Researcher: The target is Enhancer of rudimentary (erh) from Anaeramoeba flamelloides: MSKREKHTILLLQISENRSSRTYYDYPTVTAAMNGICSIFEQKLREHTKNRNVEYDTEDINYFLDNITDISCLVLDFETNQYSPRSRNWIKERLKKHLIKISRRNENY

The starting binder is this nanobody, numbered sequentially along its chain: EVQLVESGGGLVQPGRSLTLSCAASGFTSNFPSAGWYRQAPGKQRELVAAILFKNTNDADSVKGRFTISRDNAKNSIYLQMNSLRPEDTALYYCAAQSFRGPFDYWGQGTQVTVSS

In silico complex, binder last:
Amino acid sequence: MSKREKHTILLLQISENRSSRTYYDYPTVTAAMNGICSIFEQKLREHTKNRNVEYDTEDINYFLDNITDISCLVLDFETNQYSPRSRNWIKERLKKHLIKISRRNENY
Amino acid sequence: EVQLVESGGGLVQPGRSLTLSCAASGFTSNFPSAGWYRQAPGKQRELVAAILFKNTNDADSVKGRFTISRDNAKNSIYLQMNSLRPEDTALYYCAAQSFRGPFDYWGQGTQVTVSS
């Protein structure tokens, strides 16, 4: 089988207000992790006038733990069905993702 | 119960410095967002400086003179005020939020008076 990436739907409710419910779809799990980082970074940029924002893994984990509801649906190619993934699964994948990005950015 | 207690206000001469402190208690974990507001007589309360995680924002009227900081180990927020002017005279409030909206918790305020 090809090296196809898994389509991923991020389900998100930022606040207790139901109107804050939304979803994002991504072609891959990796793209979804980038998407989560972008959501967090945008919130930081709205708070500060600087385009350069700082955060570490502990900060984004705090953000994820304080979201009212977060999960994602990851396509299983064998069954052609979406498998639900919890907040904890997202946190573990994001941790691995951030480590991987850190290594790629060593020369930047 | 969550409480914010400001301290460090007082009477100071123009051009001097003052450090305000805000001790937070009753939180089960560090709060990501905090800020300092001030209210002068006859004016609306205005944001002076705010901090979200490691990122700060300050009002144009105090830019370069005031600095917000946080010590998570002491669960405390600080406002360093340099080059004080009579226009900085106000009641200064500490505020914090647990994540889910505007600032949820407020202190009672500490008075700063800048006068000759």

Modeller: Every structure and outcome here is a computed prediction, unconfirmed by experiment.

Researcher: The first variant puts aspartate in place of the binder's Asn57, in CDR2, which hydrogen-bonds to the backbone of target His47 and rests against Lys49. Does it lose affinity?

Modeller: Yes, it is predicted to, so the starting design remains the baseline. No reliable pose emerges to explain why, but a negative charge near target Lys49 is apparently no automatic advantage.

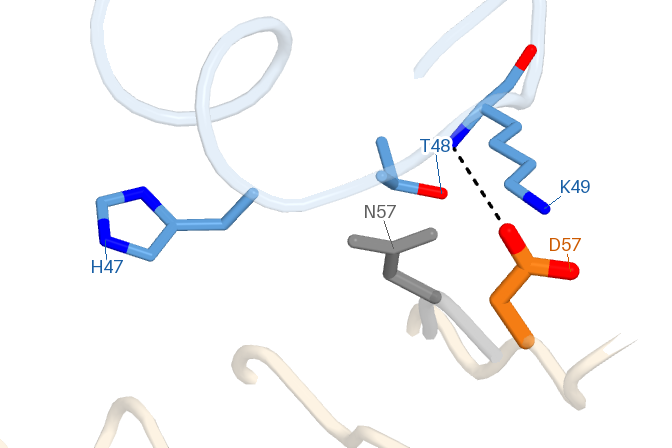
Aspartate (orange) in place of binder Asn57 (gray), with target His47, Thr48 and Lys49 (blue). Dashes in these pictures mark polar contacts in a single prediction; only those that persist from model to model count as bonds in the text.

Researcher: Next come glutamate in place of Asn30, tryptophan in place of Phe53 and tyrosine in place of Phe99. The backbone of Asn30 bonds to target Tyr62, Phe53 sits against target Phe40, Leu44, Asp59 and Tyr62, and Phe99 meets target Tyr62, Phe63 and Asn66. Where does this land relative to the baseline?

Modeller: Far below it in predicted binding, with no dependable pose. Tryptophan may be too large for the site Phe53 fills, though any of the three mutations could be responsible.

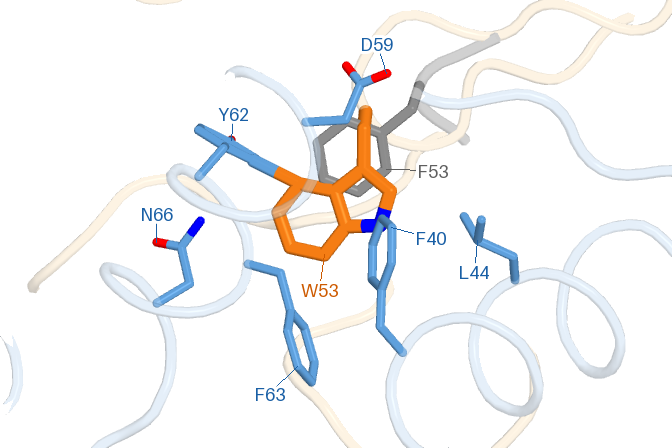
Tryptophan in place of Phe53, with target Phe40, Leu44, Asp59 and Tyr62.

Researcher: Does binding improve with leucine in place of Phe53, isoleucine in place of Thr56 and tyrosine in place of Asn57? All lie in CDR2, where the backbone of Thr56 bonds to target Thr48.

Modeller: No, predicted binding is far worse, and the binder cannot be placed with confidence. Changing the loop's hydrophobic and polar contacts together may undo its fit.

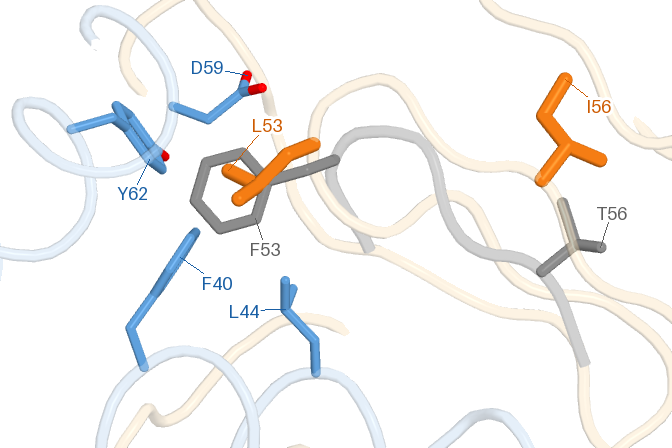
Leucine in place of Phe53 and isoleucine in place of Thr56, with target Phe40, Leu44, Asp59 and Tyr62.

Researcher: Take serine in place of Pro32, glutamine in place of Asn55 and tyrosine in place of Asn57. Pro32 leans on target Tyr62, while Asn55 touches target Thr48 and Val53 and bonds to the backbone of Glu54. Does stronger binding result?

Modeller: No, modelled binding weakens sharply, and the pose is uncertain. Hydrogen bonds to a backbone need precise reach, so longer replacements for the asparagines may fit poorly. Losing proline's rigidity could also matter.

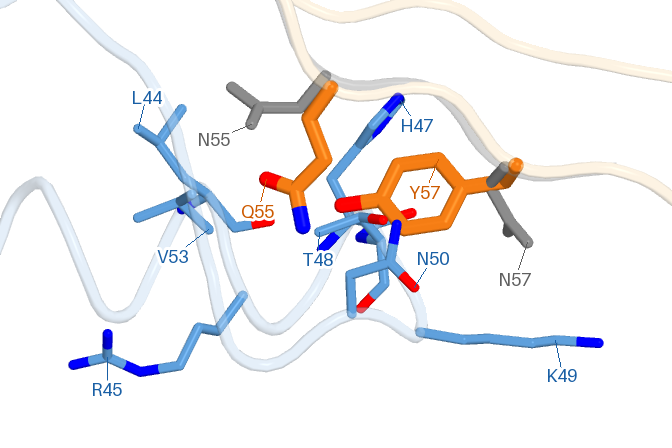
Glutamine in place of Asn55 and tyrosine in place of Asn57, laid onto the earlier pose beside target His47, Thr48, Lys49 and Val53.

Researcher: I'm thinking about valine in place of Phe53 alone, against target Phe40, Leu44, Asp59 and Tyr62. Worth it?

Modeller: Probably not; binding is predicted to fall steeply, with no trustworthy pose. Short, branched valine likely cannot span this largely hydrophobic patch as the ring does.

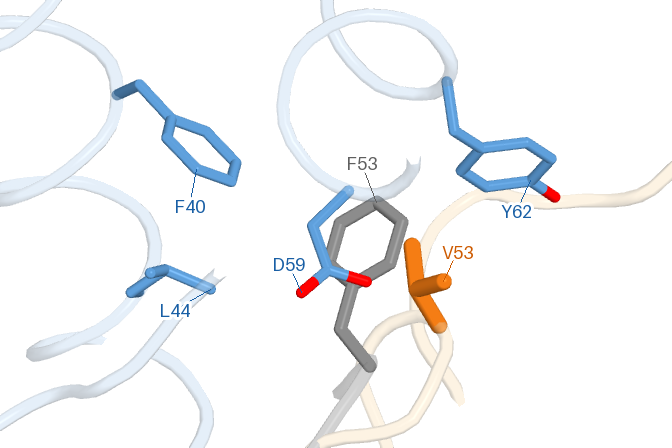
Valine in place of Phe53, with target Phe40, Leu44, Asp59 and Tyr62.

Researcher: Binder Leu52 lies against target Leu44 and His47, with a backbone hydrogen bond to the latter. Does phenylalanine in place of Leu52 cost affinity?

Modeller: No, predicted affinity is preserved, and without a gain the baseline stays. The ring keeps both neighbours and reaches target Lys43, but the hydrogen bond disappears, so the changes may cancel.

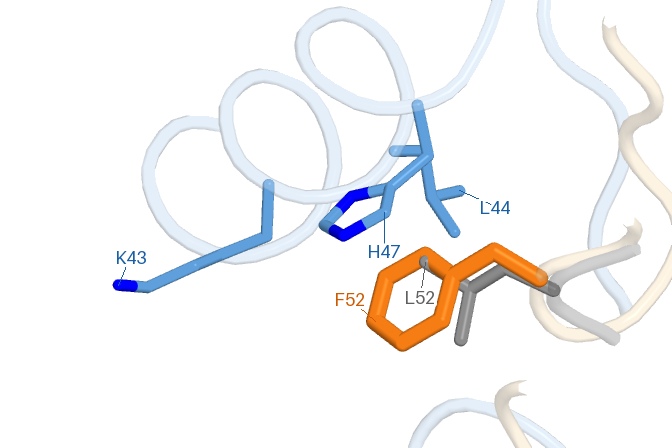
Phenylalanine in place of Leu52, with target Lys43, Leu44 and His47.

Researcher: Where does glutamate in place of Phe99 land? That removes the CDR3 ring from target Tyr62, Phe63 and Asn66.

Modeller: On par with the baseline in the prediction, and it is not kept. Glutamate only grazes target Tyr62, suggesting that the ring contributes little in this arrangement.

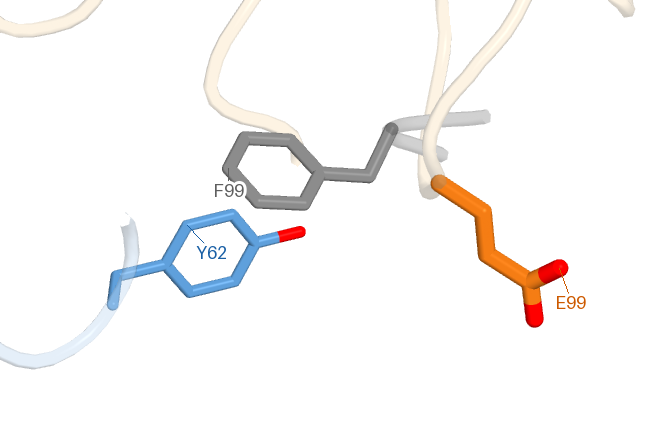
Glutamate in place of Phe99 near target Tyr62, with the old binder laid onto the new pose.

Researcher: Now alanine in place of Leu52, beside target Leu44 and His47, and aspartate in place of Pro102, which has no consistent contact. Does binding improve?

Modeller: Yes, the predicted gain is large, and this becomes the baseline. Ala52 just brushes target Leu44, His47 and Thr48, and Asp102 skims target Ser15. Binder Ser33 now touches and hydrogen-bonds to target His47, and binder Ala50 meets target Thr48, which loses its bond to binder Thr56. A smaller residue 52 may let its neighbours settle closer, or removing proline may free CDR3; the effects cannot be separated.

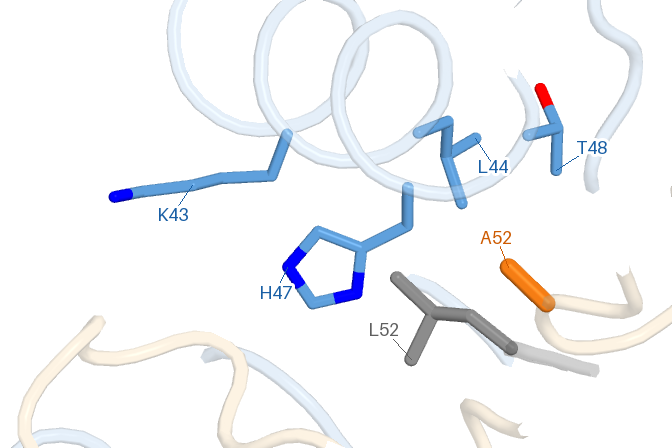
Alanine in place of Leu52, with target Lys43, Leu44, His47 and Thr48.

Researcher: Binder Lys54 lies along target Glu54 and forms salt bridges with Asp56 and Asp59. Does histidine in place of Lys54 bring stronger binding?

Modeller: No, computed binding weakens greatly. Histidine hydrogen-bonds to target Asp59, and binder Asn30 gains packing against target Tyr62, but the salt bridges are gone. This acidic patch probably needs lysine's reach and positive charge.

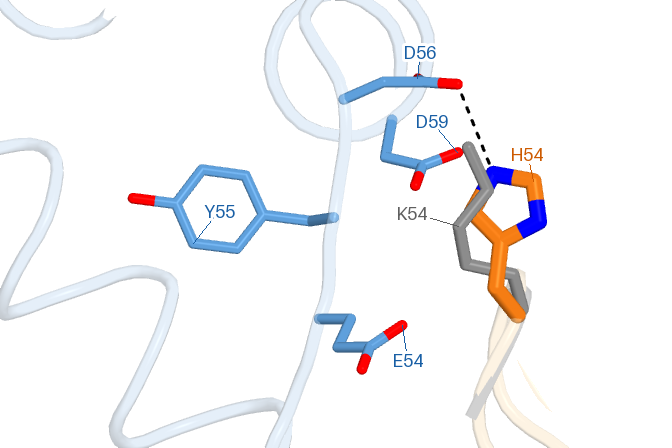
Histidine in place of Lys54, with target Glu54, Asp56 and Asp59.

Researcher: In the current baseline, Phe99 sits against target Lys43, Leu44, His47 and Phe63. Is tryptophan in place of Phe99 worth it?

Modeller: Not for binding; no change is expected, so phenylalanine stays. Tryptophan keeps those partners, adds target Phe40 and hydrogen-bonds to His47. The contacts do not explain why no gain follows.

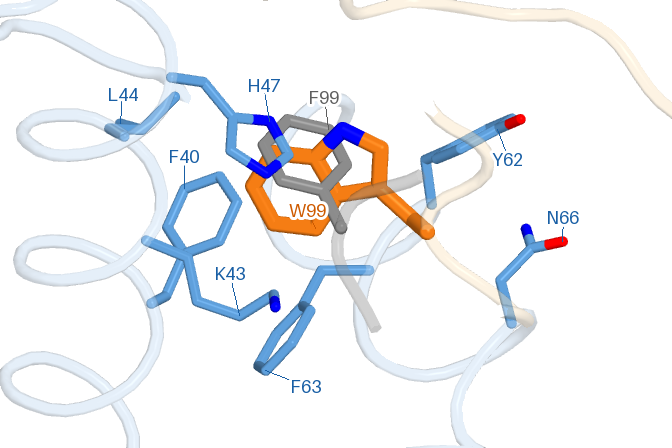
Tryptophan in place of Phe99, with target Phe40, Lys43, Leu44, His47 and Phe63.

Researcher: Consider tyrosine in place of Ala50, serine in place of Asn55 and arginine in place of that same Phe99. Ala50 touches target Thr48, and Asn55 holds target Val53 and Glu54. Is affinity lost?

Modeller: Yes, a large loss is predicted, and no clear pose emerges. Tyrosine may crowd a tight spot, serine may fall short of the target backbone, and arginine may be unwelcome beside target Lys43.

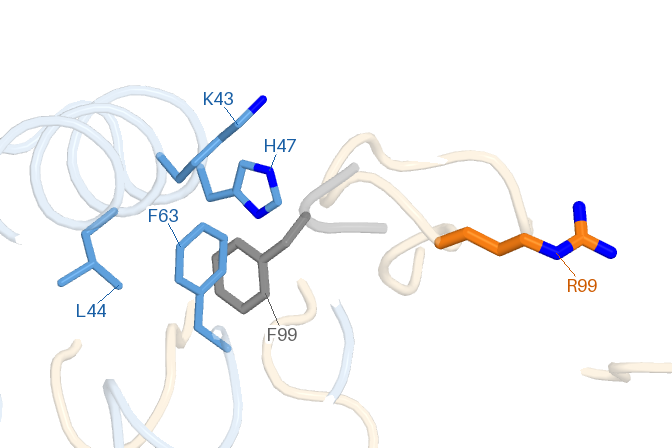
Arginine in place of Phe99, laid onto the earlier pose with target Lys43, Leu44, His47 and Phe63.

Researcher: Next are leucine in place of Phe53 on the hydrophobic patch, threonine in place of Arg100 and proline in place of Asp102. Arg100 touches target Ser15, as Asp102 faintly does. Where does this land?

Modeller: Below the baseline, by prediction. Leu53 keeps the ring's partners, Pro102 makes no lasting contact, and Thr100 meets target Ile14, Asn66 and Ile67, bonding to the Asn66 backbone. Looser filling by leucine or the restored proline may outweigh those additions.

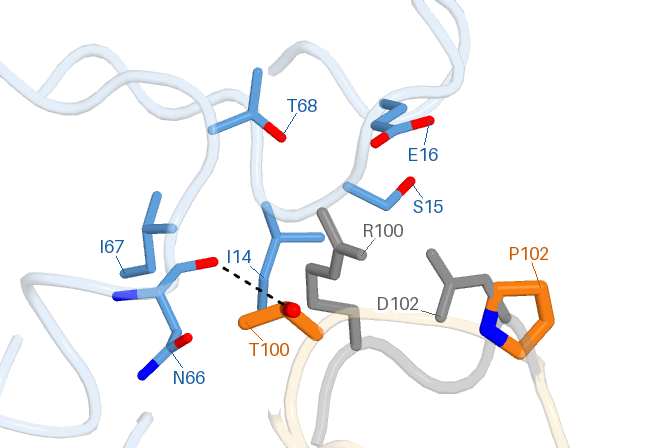
Threonine in place of Arg100 and proline in place of Asp102, with target Ile14, Ser15, Asn66 and Ile67.

Researcher: What about valine in place of Ala52, methionine in place of Ser98 and leucine in place of Phe99? All three original residues touch the target helix around His47, the first two only lightly. Does binding improve?

Modeller: No, it is predicted to worsen. Val52 presses on target Leu44, His47 and Thr48, Met98 grazes target Tyr62 and Asn66, and Leu99 retains only target His47. Reduced coverage at 99 is one possible cause.

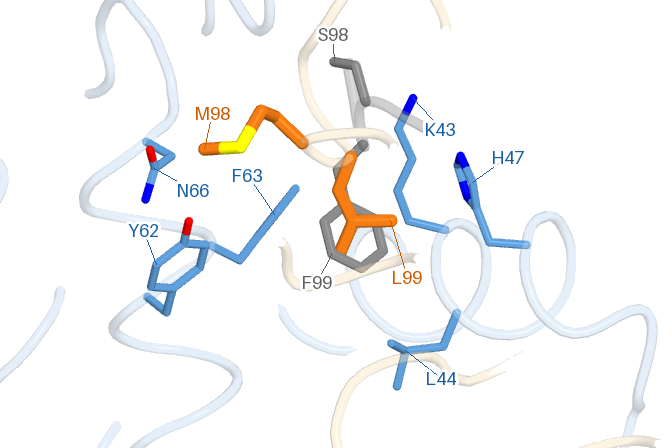
Leucine in place of Phe99 and methionine in place of Ser98, with target Leu44, His47, Tyr62, Phe63 and Asn66.

Researcher: Does valine in place of Arg100, which rests on target Ser15, bring stronger binding than the baseline?

Modeller: Yes, stronger binding is predicted, and the mutation is carried forward. Val100 settles against target Phe63 and Asn66. A compact nonpolar side chain probably suits that aromatic surface better than a long, charged one.

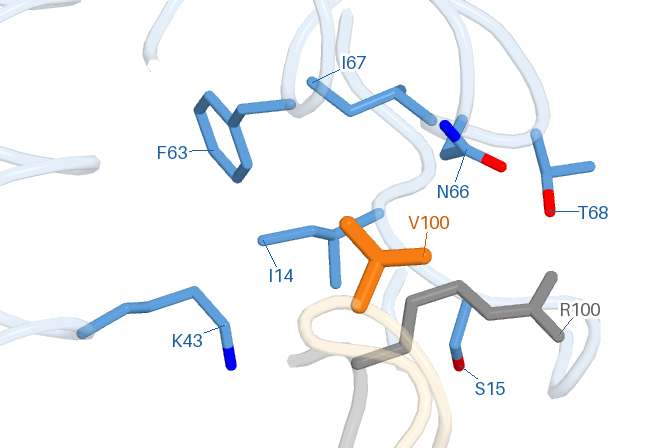
Valine in place of Arg100, with target Ser15, Phe63 and Asn66.

Researcher: I'm considering valine in place of Phe53 and serine in place of Phe99. Both rings now touch target Phe40 and Leu44, and Phe99 also covers target Lys43, His47 and Phe63, its backbone bonding to Lys43. Worth it?

Modeller: Probably not; predicted binding drops heavily and the pose is unresolved. Valine at 53 is already damaging alone in the starting design, so serine's share is unclear.

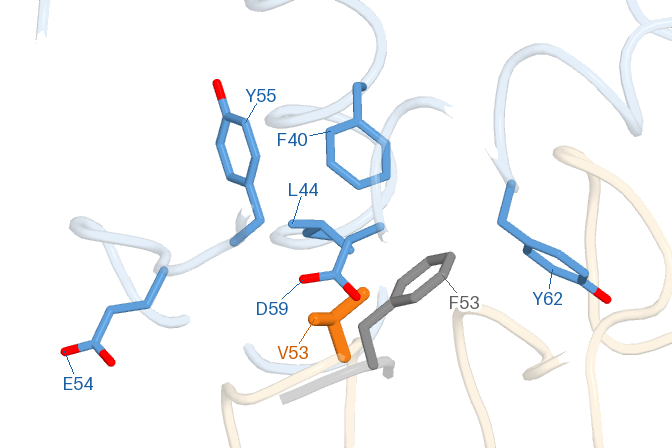
Valine in place of Phe53, with target Phe40, Leu44, Asp59 and Tyr62.

Researcher: Does the variant with phenylalanine in place of Pro32, the CDR1 residue against target Tyr62, lose affinity?

Modeller: No, modelled affinity holds, and the baseline is unchanged. The ring reaches target Phe40, Lys43, Leu44, His47 and Phe63. Binder Asn30, Lys54 and Thr56 gain contacts, but Phe99 loses target Phe40, and Asn57 loses target Lys49 and Asn50. This looks like an even trade.

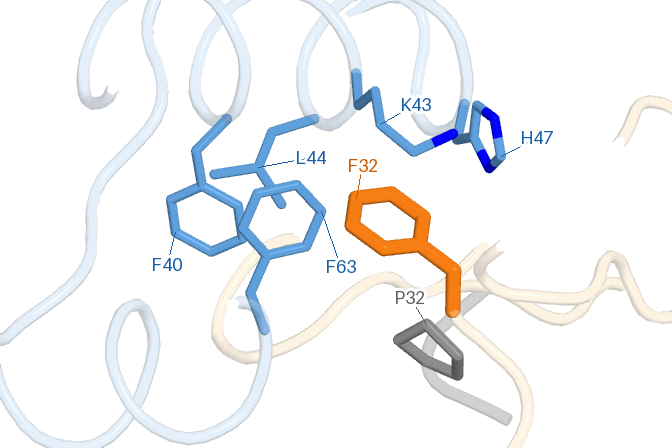
Phenylalanine in place of Pro32, with target Phe40, Lys43, Leu44, His47 and Phe63 and the old binder laid onto the new pose.

Researcher: Lys54 forms a salt bridge with target Asp56, and Val100 touches target Phe63 and Asn66. Where do we land with asparagine in place of Lys54 and serine in place of Val100?

Modeller: Far below the baseline in predicted binding, without a credible pose. Losing the charge would fit the histidine result, though losing valine's nonpolar contact may contribute.

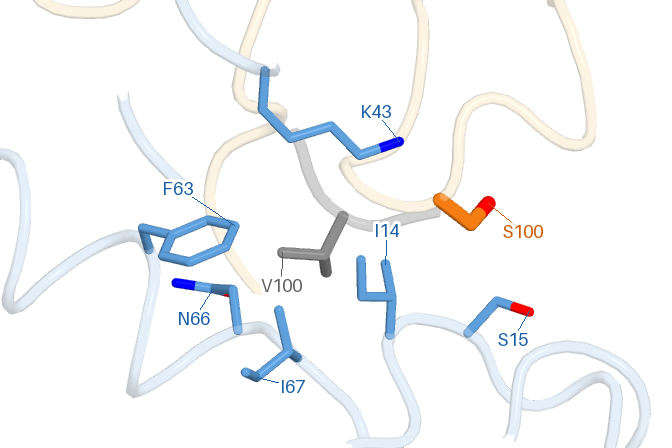
Serine in place of Val100, with target Ser15, Phe63 and Asn66.

Researcher: Take aspartate in place of Asn30, lysine in place of Gln97 and tyrosine in place of Phe103. The Asn30 backbone bonds to target Tyr62, Gln97 hydrogen-bonds to target His47, and Phe103 has no stable contact. Does binding improve?

Modeller: Yes, it is predicted to, and all three mutations join the baseline. Asp30 keeps the backbone bond, Lys97 scarcely reaches target His47, and Tyr103 still lacks a steady partner. These contacts neither explain the gain nor single out a mutation.

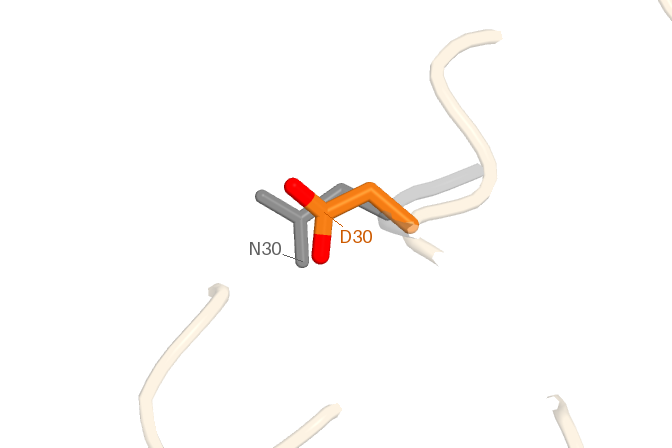
Aspartate in place of Asn30, with no target residue close enough to be drawn.

Researcher: Which design is best overall?

Modeller: The one with Asp30, Ala52, Lys97, Val100, Asp102 and Tyr103, which has a confidently modelled interface and far better predicted binding than the start: EVQLVESGGGLVQPGRSLTLSCAASGFTSDFPSAGWYRQAPGKQRELVAAIAFKNTNDADSVKGRFTISRDNAKNSIYLQMNSLRPEDTALYYCAAKSFVGDYDYWGQGTQVTVSS

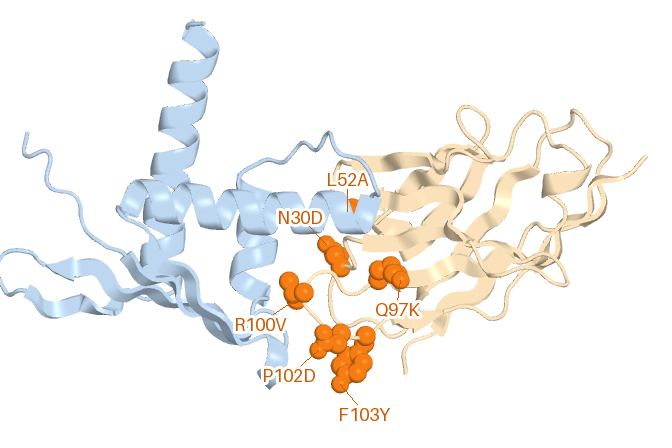
The final complex, with the target pale blue, the binder pale orange and side chains that differ from the start as orange spheres.

Researcher: What does this target want from a binder?

Modeller: The predictions favor hydrophobic cover for its helices: phenylalanine at binder position 53 against target Phe40, Leu44 and Tyr62, and valine at 100 against target Phe63. Phenylalanine or tryptophan serves at 99 once that residue faces target Lys43, Leu44 and His47.

Around that core, they favor lysine at 54 for target Asp56 and Asp59, and asparagines at 55 and 57 to bond with the target backbone from Thr48 to Glu54. Alanine at 52 and aspartate at 102 are favored as a pair, with small Ser33 and Ala50 close against target His47 and Thr48.

They argue against shrinking Phe53, removing the charge at 54 or putting aspartate at 57. Larger rings at 32, 52 or 99 reach more of the target but bring no predicted gain in binding.